# Editing a minibinder against a DNA alkylation repair enzyme

The target is a DNA alkylation repair enzyme from Prevotellaceae, or possibly one domain of it.

Target sequence: MNEDINETVREIKRSFRLLMNGVASQSMRQKGVDYKINWGVSLPDLQKMAQQYGKNHDLAVVLWQENIRECKILATLIMPPEEMDETLAKQWVGDINSQDLAEIACFNLFQHLHHAADLSFEWMKSNGEIVRMCGYLILSRLFMKGENPHGNRINEFMDEVALALNSDNLGVRHAALNCVNKFAELGEDFRNMAEERLNLQL

Starting binder: MTLNELYALRSYFRYKKMDYQGMIYDISDYIEEVKEFIAAGENVEENMKLLKELFEYKETLKPLLAIAIIKLAETIKAVEEKEKA

Co-folded model of the target and the binder:
């Protein structure tokens, strides 16, 4: 591991002491937002920090290994999407233990991956509830960008989302429903298909 | 000092008290994690230095919390007295 990267991580961690927010961290704990270590540093402050360091694959990897909320969020901001291969993406999504980080990682990083569509379809079929939620979170972002599914993917989405809407997991159900809403916004034909096949009114 | 100014001070000291309480909690959590790394023999020299820094920082927060508690209590009394008048 590069000693310069280790020094940079130490510097970053010292900076958190200047940006800590005990009200925010306490509020997150009371709402059941679950991180091992949480300093309450705001997303805007973390975004400013990430801009200071820029995109850096090796730094992001080391930050992701830390069991600190702020380090994992910075990792999602600092990782260059074009340098993150599918193997690493699958490792990172498997490491996520909170819905909060799942939403952040999908927004900051996973939606921007070259293979985001392929990953979203793979992950929505996962037995892991967080990974499955990430599949729908990514796909929702792609639909919002106007990326229409084609051919067999439309049927694959309809079949899988029908199962997810009936999941025992609340986070999966909410992500799936939001994803259906974004699918429906692609056009009237998509909306009519979703209403018929899912027995919904959108 | 007006009642509105006293309300603002009360809110400020409530926030500072909560903030310092949360920060001390968060530092204490991290101190325990660093102790676990040291006990496991992981980066012992570096983690011993970090542990010292964390204890020192925690000690700077304790008097700030104490001041916030005292100021909050004083401000609460001032609000109650002003509301009676």
């Amino acid at each position: 591991m590069n000693e310069d990267i280790n020094e940079t991580v130490r510097e970053i961690k010292r900076s958190f002491r200047l940006l800590m927010n005990g009200v925010a961290s306490q509020s997150m704990r009371q709402k059941g937002v679950d991180y091992k270590i949480n300093w309450g540093v705001s997303l805007p402050d973390l975004q400013k920090m990430a801009q200071q360091y820029g995109k850096n694959h090796d730094l992001a990897v080391v930050l992701w290994q830390e069991n600190i909320r702020e380090c994992k969020i910075l990792a999602t901001l600092i990782m260059p999407p074009e340098e993150m291969d599918e193997t690493l993406a699958k490792q990172w999504v498997g490491d996520i233990n909170s819905q909060d980080l799942a939403e952040i990682a999908c927004f900051n990083l996973f939606q921007h991956l070259h293979h985001a569509a392929d990953l979203s379809f793979e992950w929505m079929k996962s037995n892991g509830e967080i990974v499955r939620m990430c599949g729908y979170l990514i796909l929702s972002r792609l639909f919002m960008k106007g990326e229409n599914p084609h051919g067999n993917r439309i049927n694959e989405f309809m079949d899988e989302v029908a199962l997810a809407l009936n999941s025992d997991n609340l986070g999966v159900r909410h992500a799936a429903l939001n994803c259906v809403n974004k699918f429906a916004e692609l056009g009237e034909d998509f909306r009519n298909m979703a209403e018929e096949r899912l027995n919904l009114q959108l | 000092m007006t009642l509105n100014e006293l309300y603002a001070l009360r809110s400020y000291f409530r926030y500072k008290k909560m903030d310092y309480q949360g920060m001390i909690y968060d530092i204490s959590d991290y101190i325990e994690e660093v102790k676990e790394f040291i006990a496991a023999g992981e980066n012992v020299e570096e983690n011993m230095k970090l542990l010292k820094e964390l204890f020192e920082y925690k000690e700077t927060l304790k008097p700030l919390l104490a001041i916030a508690i005292i100021k909050l209590a004083e401000t609460i009394k001032a609000v109650e007295e002003k509301e009676k008048a």

All structures and outcomes here are computed predictions, and none has been confirmed by experiment.

## 1. Mutant Y25K

Problem: The starting binder is the first parent. Its Y25, on helix 1, rests against target R29. What happens with lysine there?

Solution: Predicted affinity is much lower, and no reliable binding pose emerges. In this parent, trading an aromatic ring for a positive charge beside arginine may cost too much.

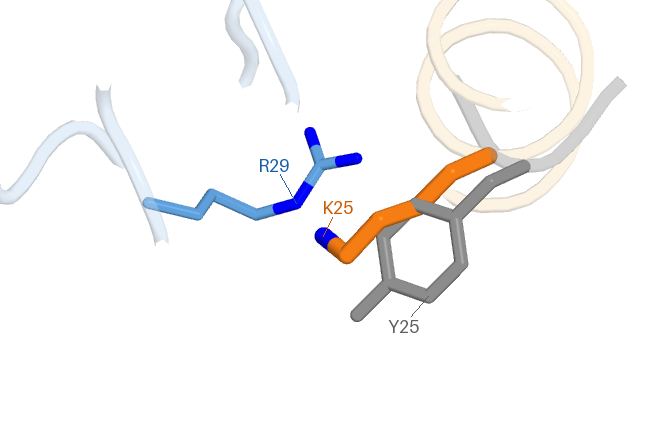
Binder Y25K near target R29, with the old side chain gray, the new one orange and target residues blue. Here and below, any dashes link polar atoms that lie close in one sampled model; the text goes by what most predictions agree on, which may be fewer bonds.

## 2. Mutant D29A

Problem: Binder D29, on helix 1, only grazes target K36 and I37. How does alanine compare?

Solution: The edit is computed to be very unfavorable, leaving the pose uncertain. Such sparse contacts do not explain this, though the acid may complement nearby positive charges.

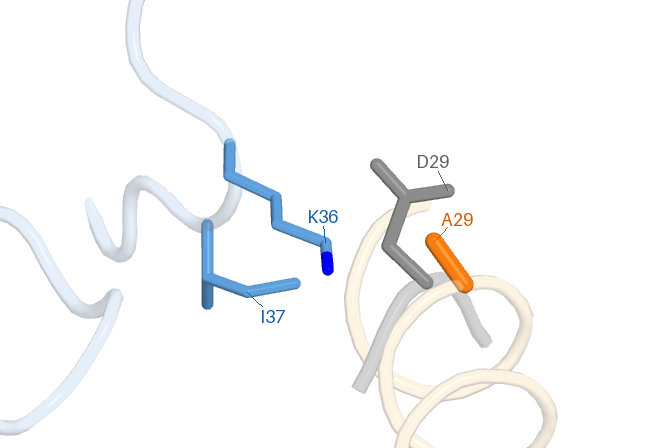
Binder D29A with target K36 and I37.

## 3. Mutant Y30I

Problem: Binder Y30, on helix 1, lies against target I37, W39 and I68. What does isoleucine do here?

Solution: Predicted affinity is far lower than the parent's, with no dependable pose. A shorter, branched side chain probably cannot cover this hydrophobic patch as the ring does.

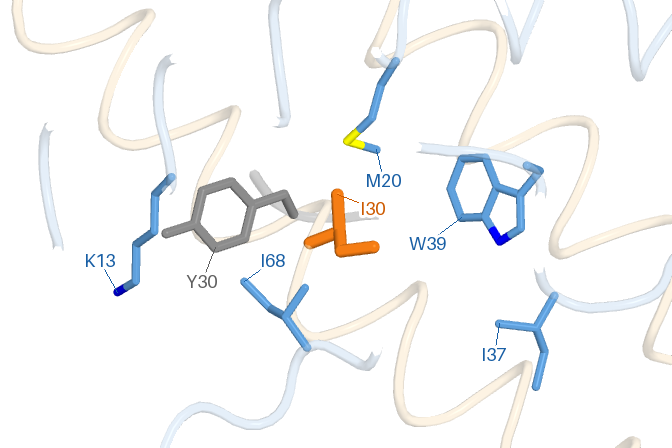
Binder Y30I with target M20, I37, W39 and I68.

## 4. Mutant D26W

Problem: On helix 1, binder D26 hydrogen-bonds to target S25 and forms a salt bridge with target R29. What if it becomes tryptophan?

Solution: This is computed to be strongly unfavorable, and the binder's placement is unresolved. The bulky ring likely crowds the site while giving up both polar contacts.

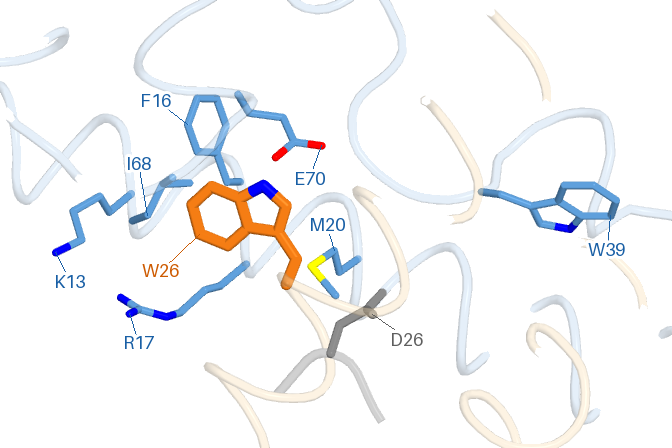
Binder D26W with target F16, R17, M20 and W39.

## 5. Mutant G22N

Problem: Binder G22, on helix 1, lightly brushes the target's own G22 and S25. How does asparagine fare?

Solution: The mutant has much lower predicted affinity and no clear pose. Glycine may let the helix approach more closely than a side chain would allow.

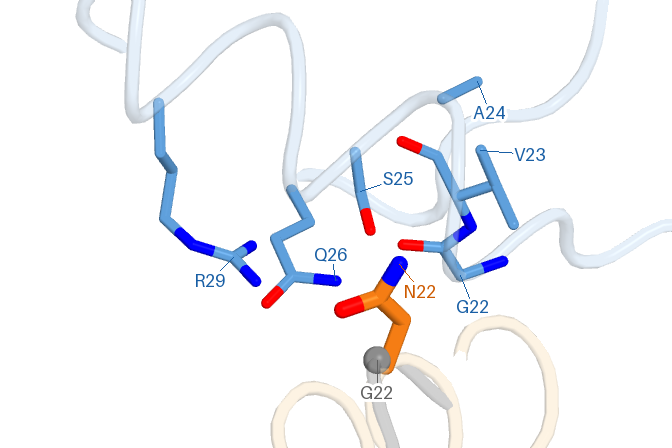
Binder G22N with target G22, V23, S25 and Q26.

## 6. Mutant Y57E

Problem: Binder Y57, on helix 2, leans on target R17 and hydrogen-bonds to its backbone. What does glutamate change?

Solution: In this parent, the edit is computed to be very unfavorable. No trustworthy pose results, suggesting that the starting interface depends on the tyrosine's contacts.

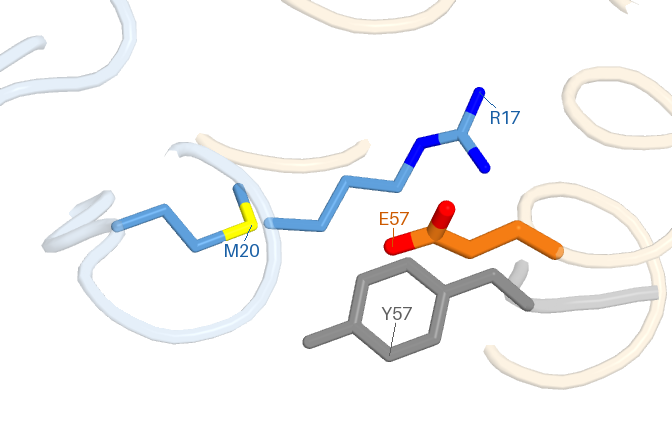
Binder Y57E with target R17 and M20.

## 7. Mutant E53K

Problem: Binder E53, on helix 2, forms a salt bridge with target R17. What follows from swapping in lysine?

Solution: Predicted affinity is far lower, and the pose is uncertain. Reversing the charge probably turns attraction to the arginine into repulsion.

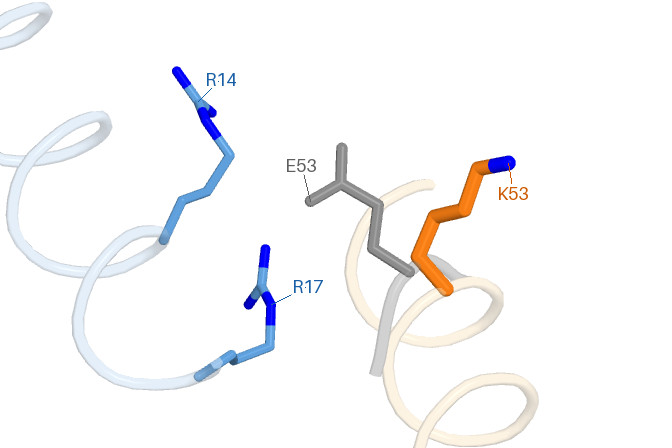
Binder E53K with target R14 and R17.

## 8. Mutant D26N

Problem: Binder D26 hydrogen-bonds to target S25 and pairs with the charge of target R29. How does its neutral counterpart, asparagine, compare?

Solution: Predicted affinity is higher, and this mutant becomes the parent. N26 hydrogen-bonds to target S25, R29 and the W39 backbone, and touches target M20 and W39. Unlike aspartate, the amide can donate hydrogen bonds, which may explain the gain. Elsewhere, binder E36 gains a salt bridge with target K36, while binder Y25 and Y57 reach target Q26 and M20, respectively.

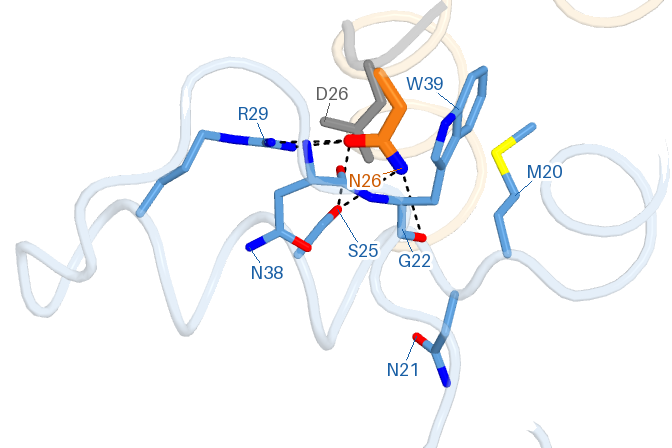
Binder D26N with target M20, S25, R29 and W39.

## 9. Mutant E53D, L54W

Problem: On helix 2, binder E53 pairs with target R17, and binder L54 lies against the same arginine. What do a shorter acid and a large ring do together?

Solution: The pair is computed to be unfavorable and is dropped. W54 reaches target R17, M20 and W39, but D53 scarcely meets the arginine, and binder N26 and Y57 lose contact with target M20. Either the missing salt bridge or crowding by tryptophan could be responsible.

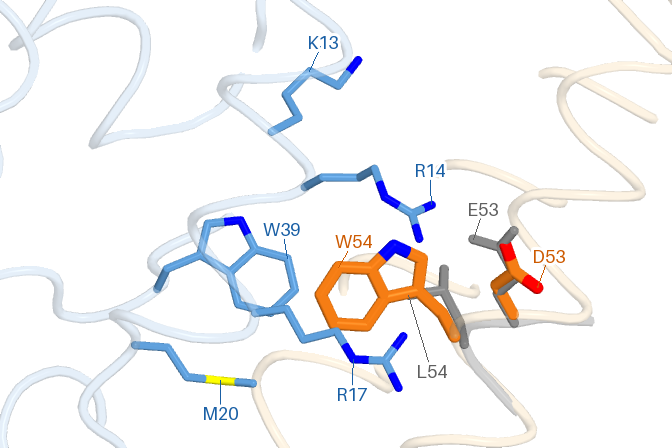
Binder E53D and L54W with target R17, M20 and W39.

## 10. Mutant N26T, I27V

Problem: Binder N26 hydrogen-bonds to target S25, R29 and W39, while its neighbor I27 touches target M20 and W39. What if they become threonine and valine?

Solution: Predicted affinity is much lower, with no reliable pose. Both side chains are shorter and may fail to reach their partners, but their effects cannot be separated.

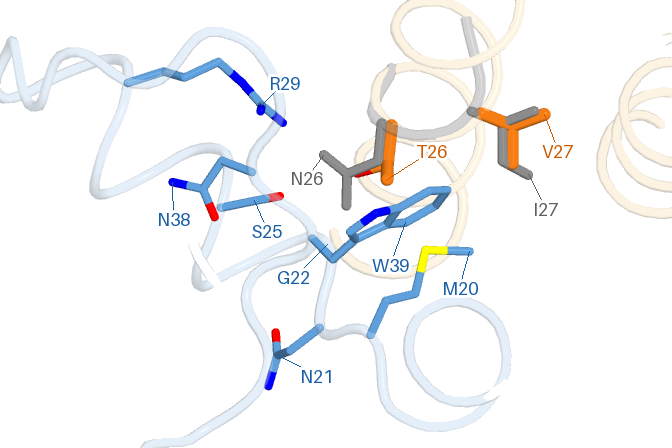
Binder N26T and I27V with target M20, S25, R29 and W39.

## 11. Mutant Y30V

Problem: In the current parent, binder Y30 sits against target W39. How does valine fare?

Solution: The edit is computed to be strongly unfavorable. The binder shifts, V30 meets target K36, and helix 1 loses contacts with target G22, V23 and R29. As with isoleucine, the result suggests that the ring helps seat the helix.

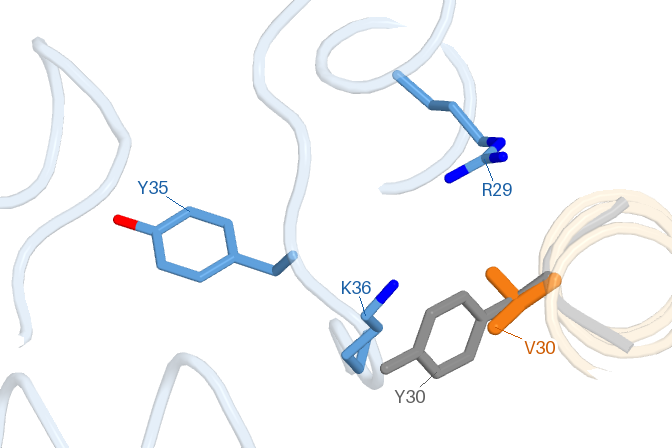
Binder Y30V with target R29, Y35 and K36.

## 12. Mutant Y57E

Problem: With N26 in the parent, binder Y57 touches target R17 and M20 and hydrogen-bonds to the arginine's backbone. What does glutamate do in this setting?

Solution: Predicted affinity is higher, so Y57E is carried forward. E57 lies against target R17 and forms a salt bridge with it. Only D26N distinguishes this from mutant 6, so firmer anchoring of helix 1 may let the new charge pair form.

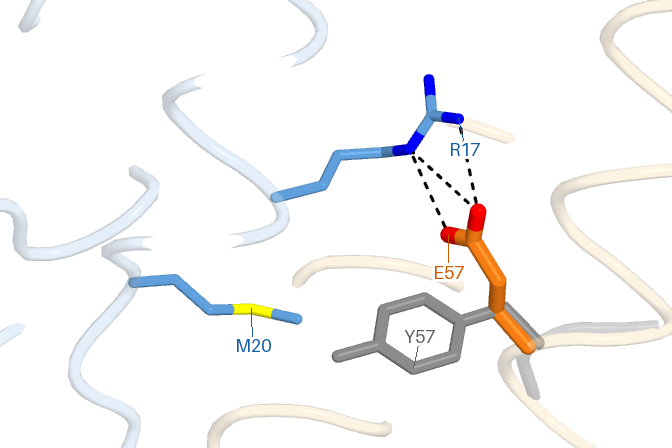
Binder Y57E beside target R17 and M20.

## 13. Mutant Y12K, N26D

Problem: On helix 1, binder Y12 has no consistent target contact, while binder N26 hydrogen-bonds to target S25, R29 and W39. What do lysine and aspartate change?

Solution: Predicted affinity is about the same, and the parent stays. K12 finds no steady partner either. D26 regains the salt bridge with target R29 but lacks the bond to the target W39 backbone. Asparagine may matter less once E57 is present, or Y12K may offset its loss.

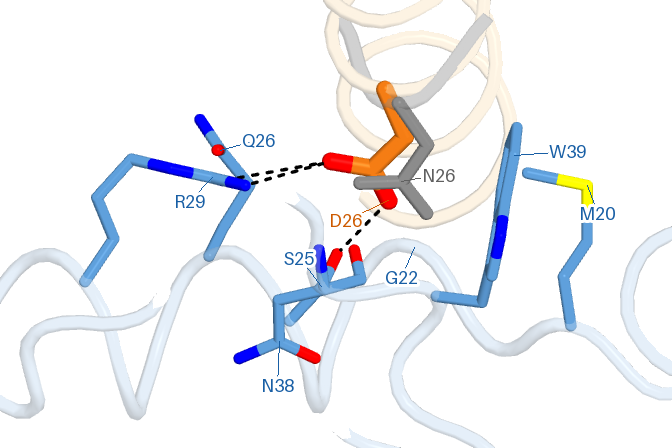
Binder N26D with target M20, S25, R29 and W39.

## 14. Mutant D19F, M23I

Problem: On helix 1, binder D19 hydrogen-bonds to the target G22 backbone and touches target V23, while binder M23 meets target M20. How do phenylalanine and isoleucine compare?

Solution: Together they are computed to be very unfavorable, and the pose is unresolved. Losing the backbone hydrogen bond is a plausible cause, though branching at position 23 could also contribute.

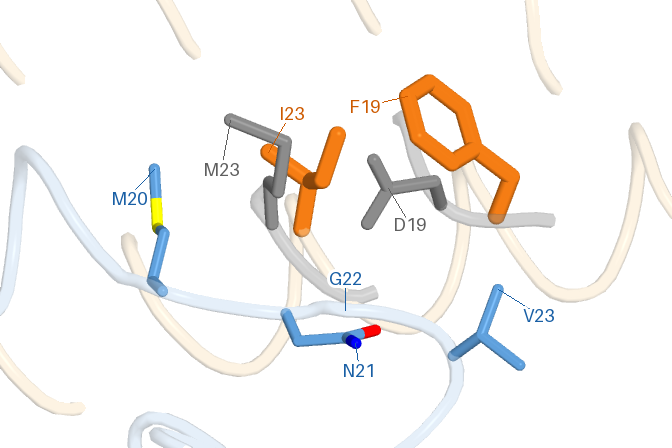
Binder D19F and M23I with target M20, N21, G22 and V23.

## 15. Mutant G22L, N26D

Problem: Binder G22 skims target G22, S25, Q26 and R29, and binder N26 bonds to target S25, R29 and W39. What happens with leucine and aspartate?

Solution: The mutant's predicted affinity is far lower, with no dependable pose. Since N26D is tolerated in mutant 13, crowding by leucine seems the likelier cause, in line with G22N.

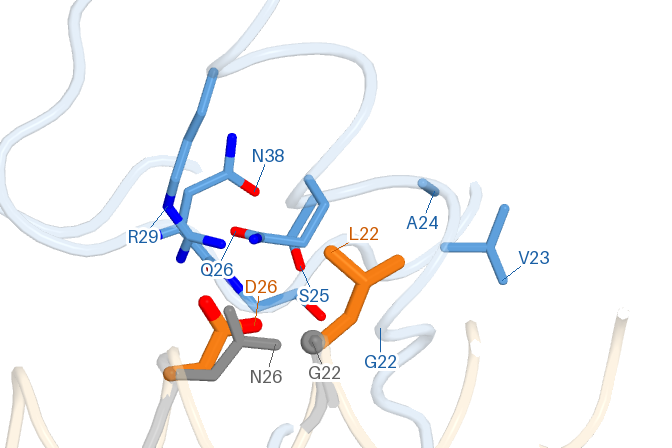
Binder G22L and N26D with target G22, S25, Q26, R29 and W39.

## 16. Mutant M23K, Y25K

Problem: Binder M23 touches target M20, and binder Y25 rests on target Q26 and R29. What if both become lysine?

Solution: The pair is computed to be favorable and is kept. K23 still meets target M20 and K25 meets target R29, presumably through their hydrocarbon stems. Binder M18 gains contacts with target Q26 and S27, while binder E57 loses its packing against target R17 but keeps the salt bridge. The contrast with mutant 1 could reflect M23K or the edits already in the parent, so neither lysine can be credited alone.

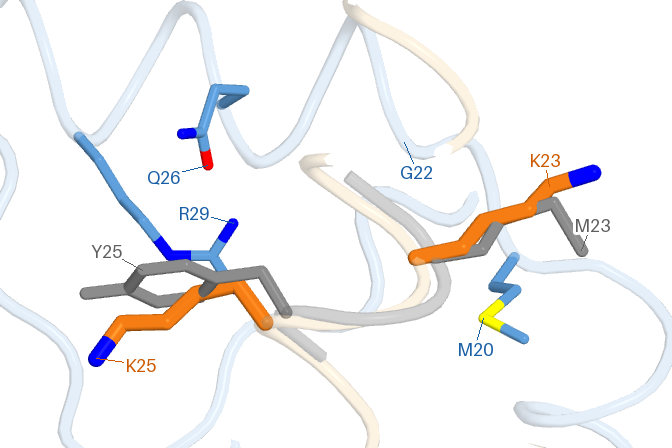
Binder M23K and Y25K with target M20, G22, Q26 and R29.

## What the target wants from a binder

The best design is mutant 16, carrying M23K, Y25K, D26N and Y57E. Its predicted affinity is much higher than the starting binder's, and its interface is modelled with confidence.

Final binder: MTLNELYALRSYFRYKKMDYQGKIKNISDYIEEVKEFIAAGENVEENMKLLKELFEEKETLKPLLAIAIIKLAETIKAVEEKEKA

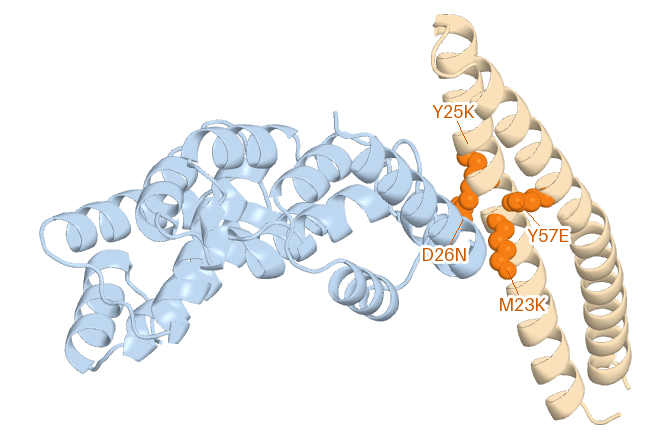
The final complex, with the target pale blue, the binder pale orange and side chains that differ from the start as orange spheres.

On binder helix 1, the predictions favor glycine at 22, an acid at 29, and asparagine at 26 to bond with target S25, R29 and W39, although aspartate can also serve. They favor an aromatic ring at 30 against target W39. Paired edits more tentatively support keeping binder D19 at the target backbone and binder I27 against target M20 and W39.

On helix 2, the predictions favor glutamates at 53 and 57 around target R17, with binder L54 alongside. E57, like the lysines on helix 1, is favored only in combination with other edits, so its value depends on the parent.

The predictions argue against bulk at binder positions 22 and 26, alanine at 29, small branched side chains at 30, and positive charge at 53.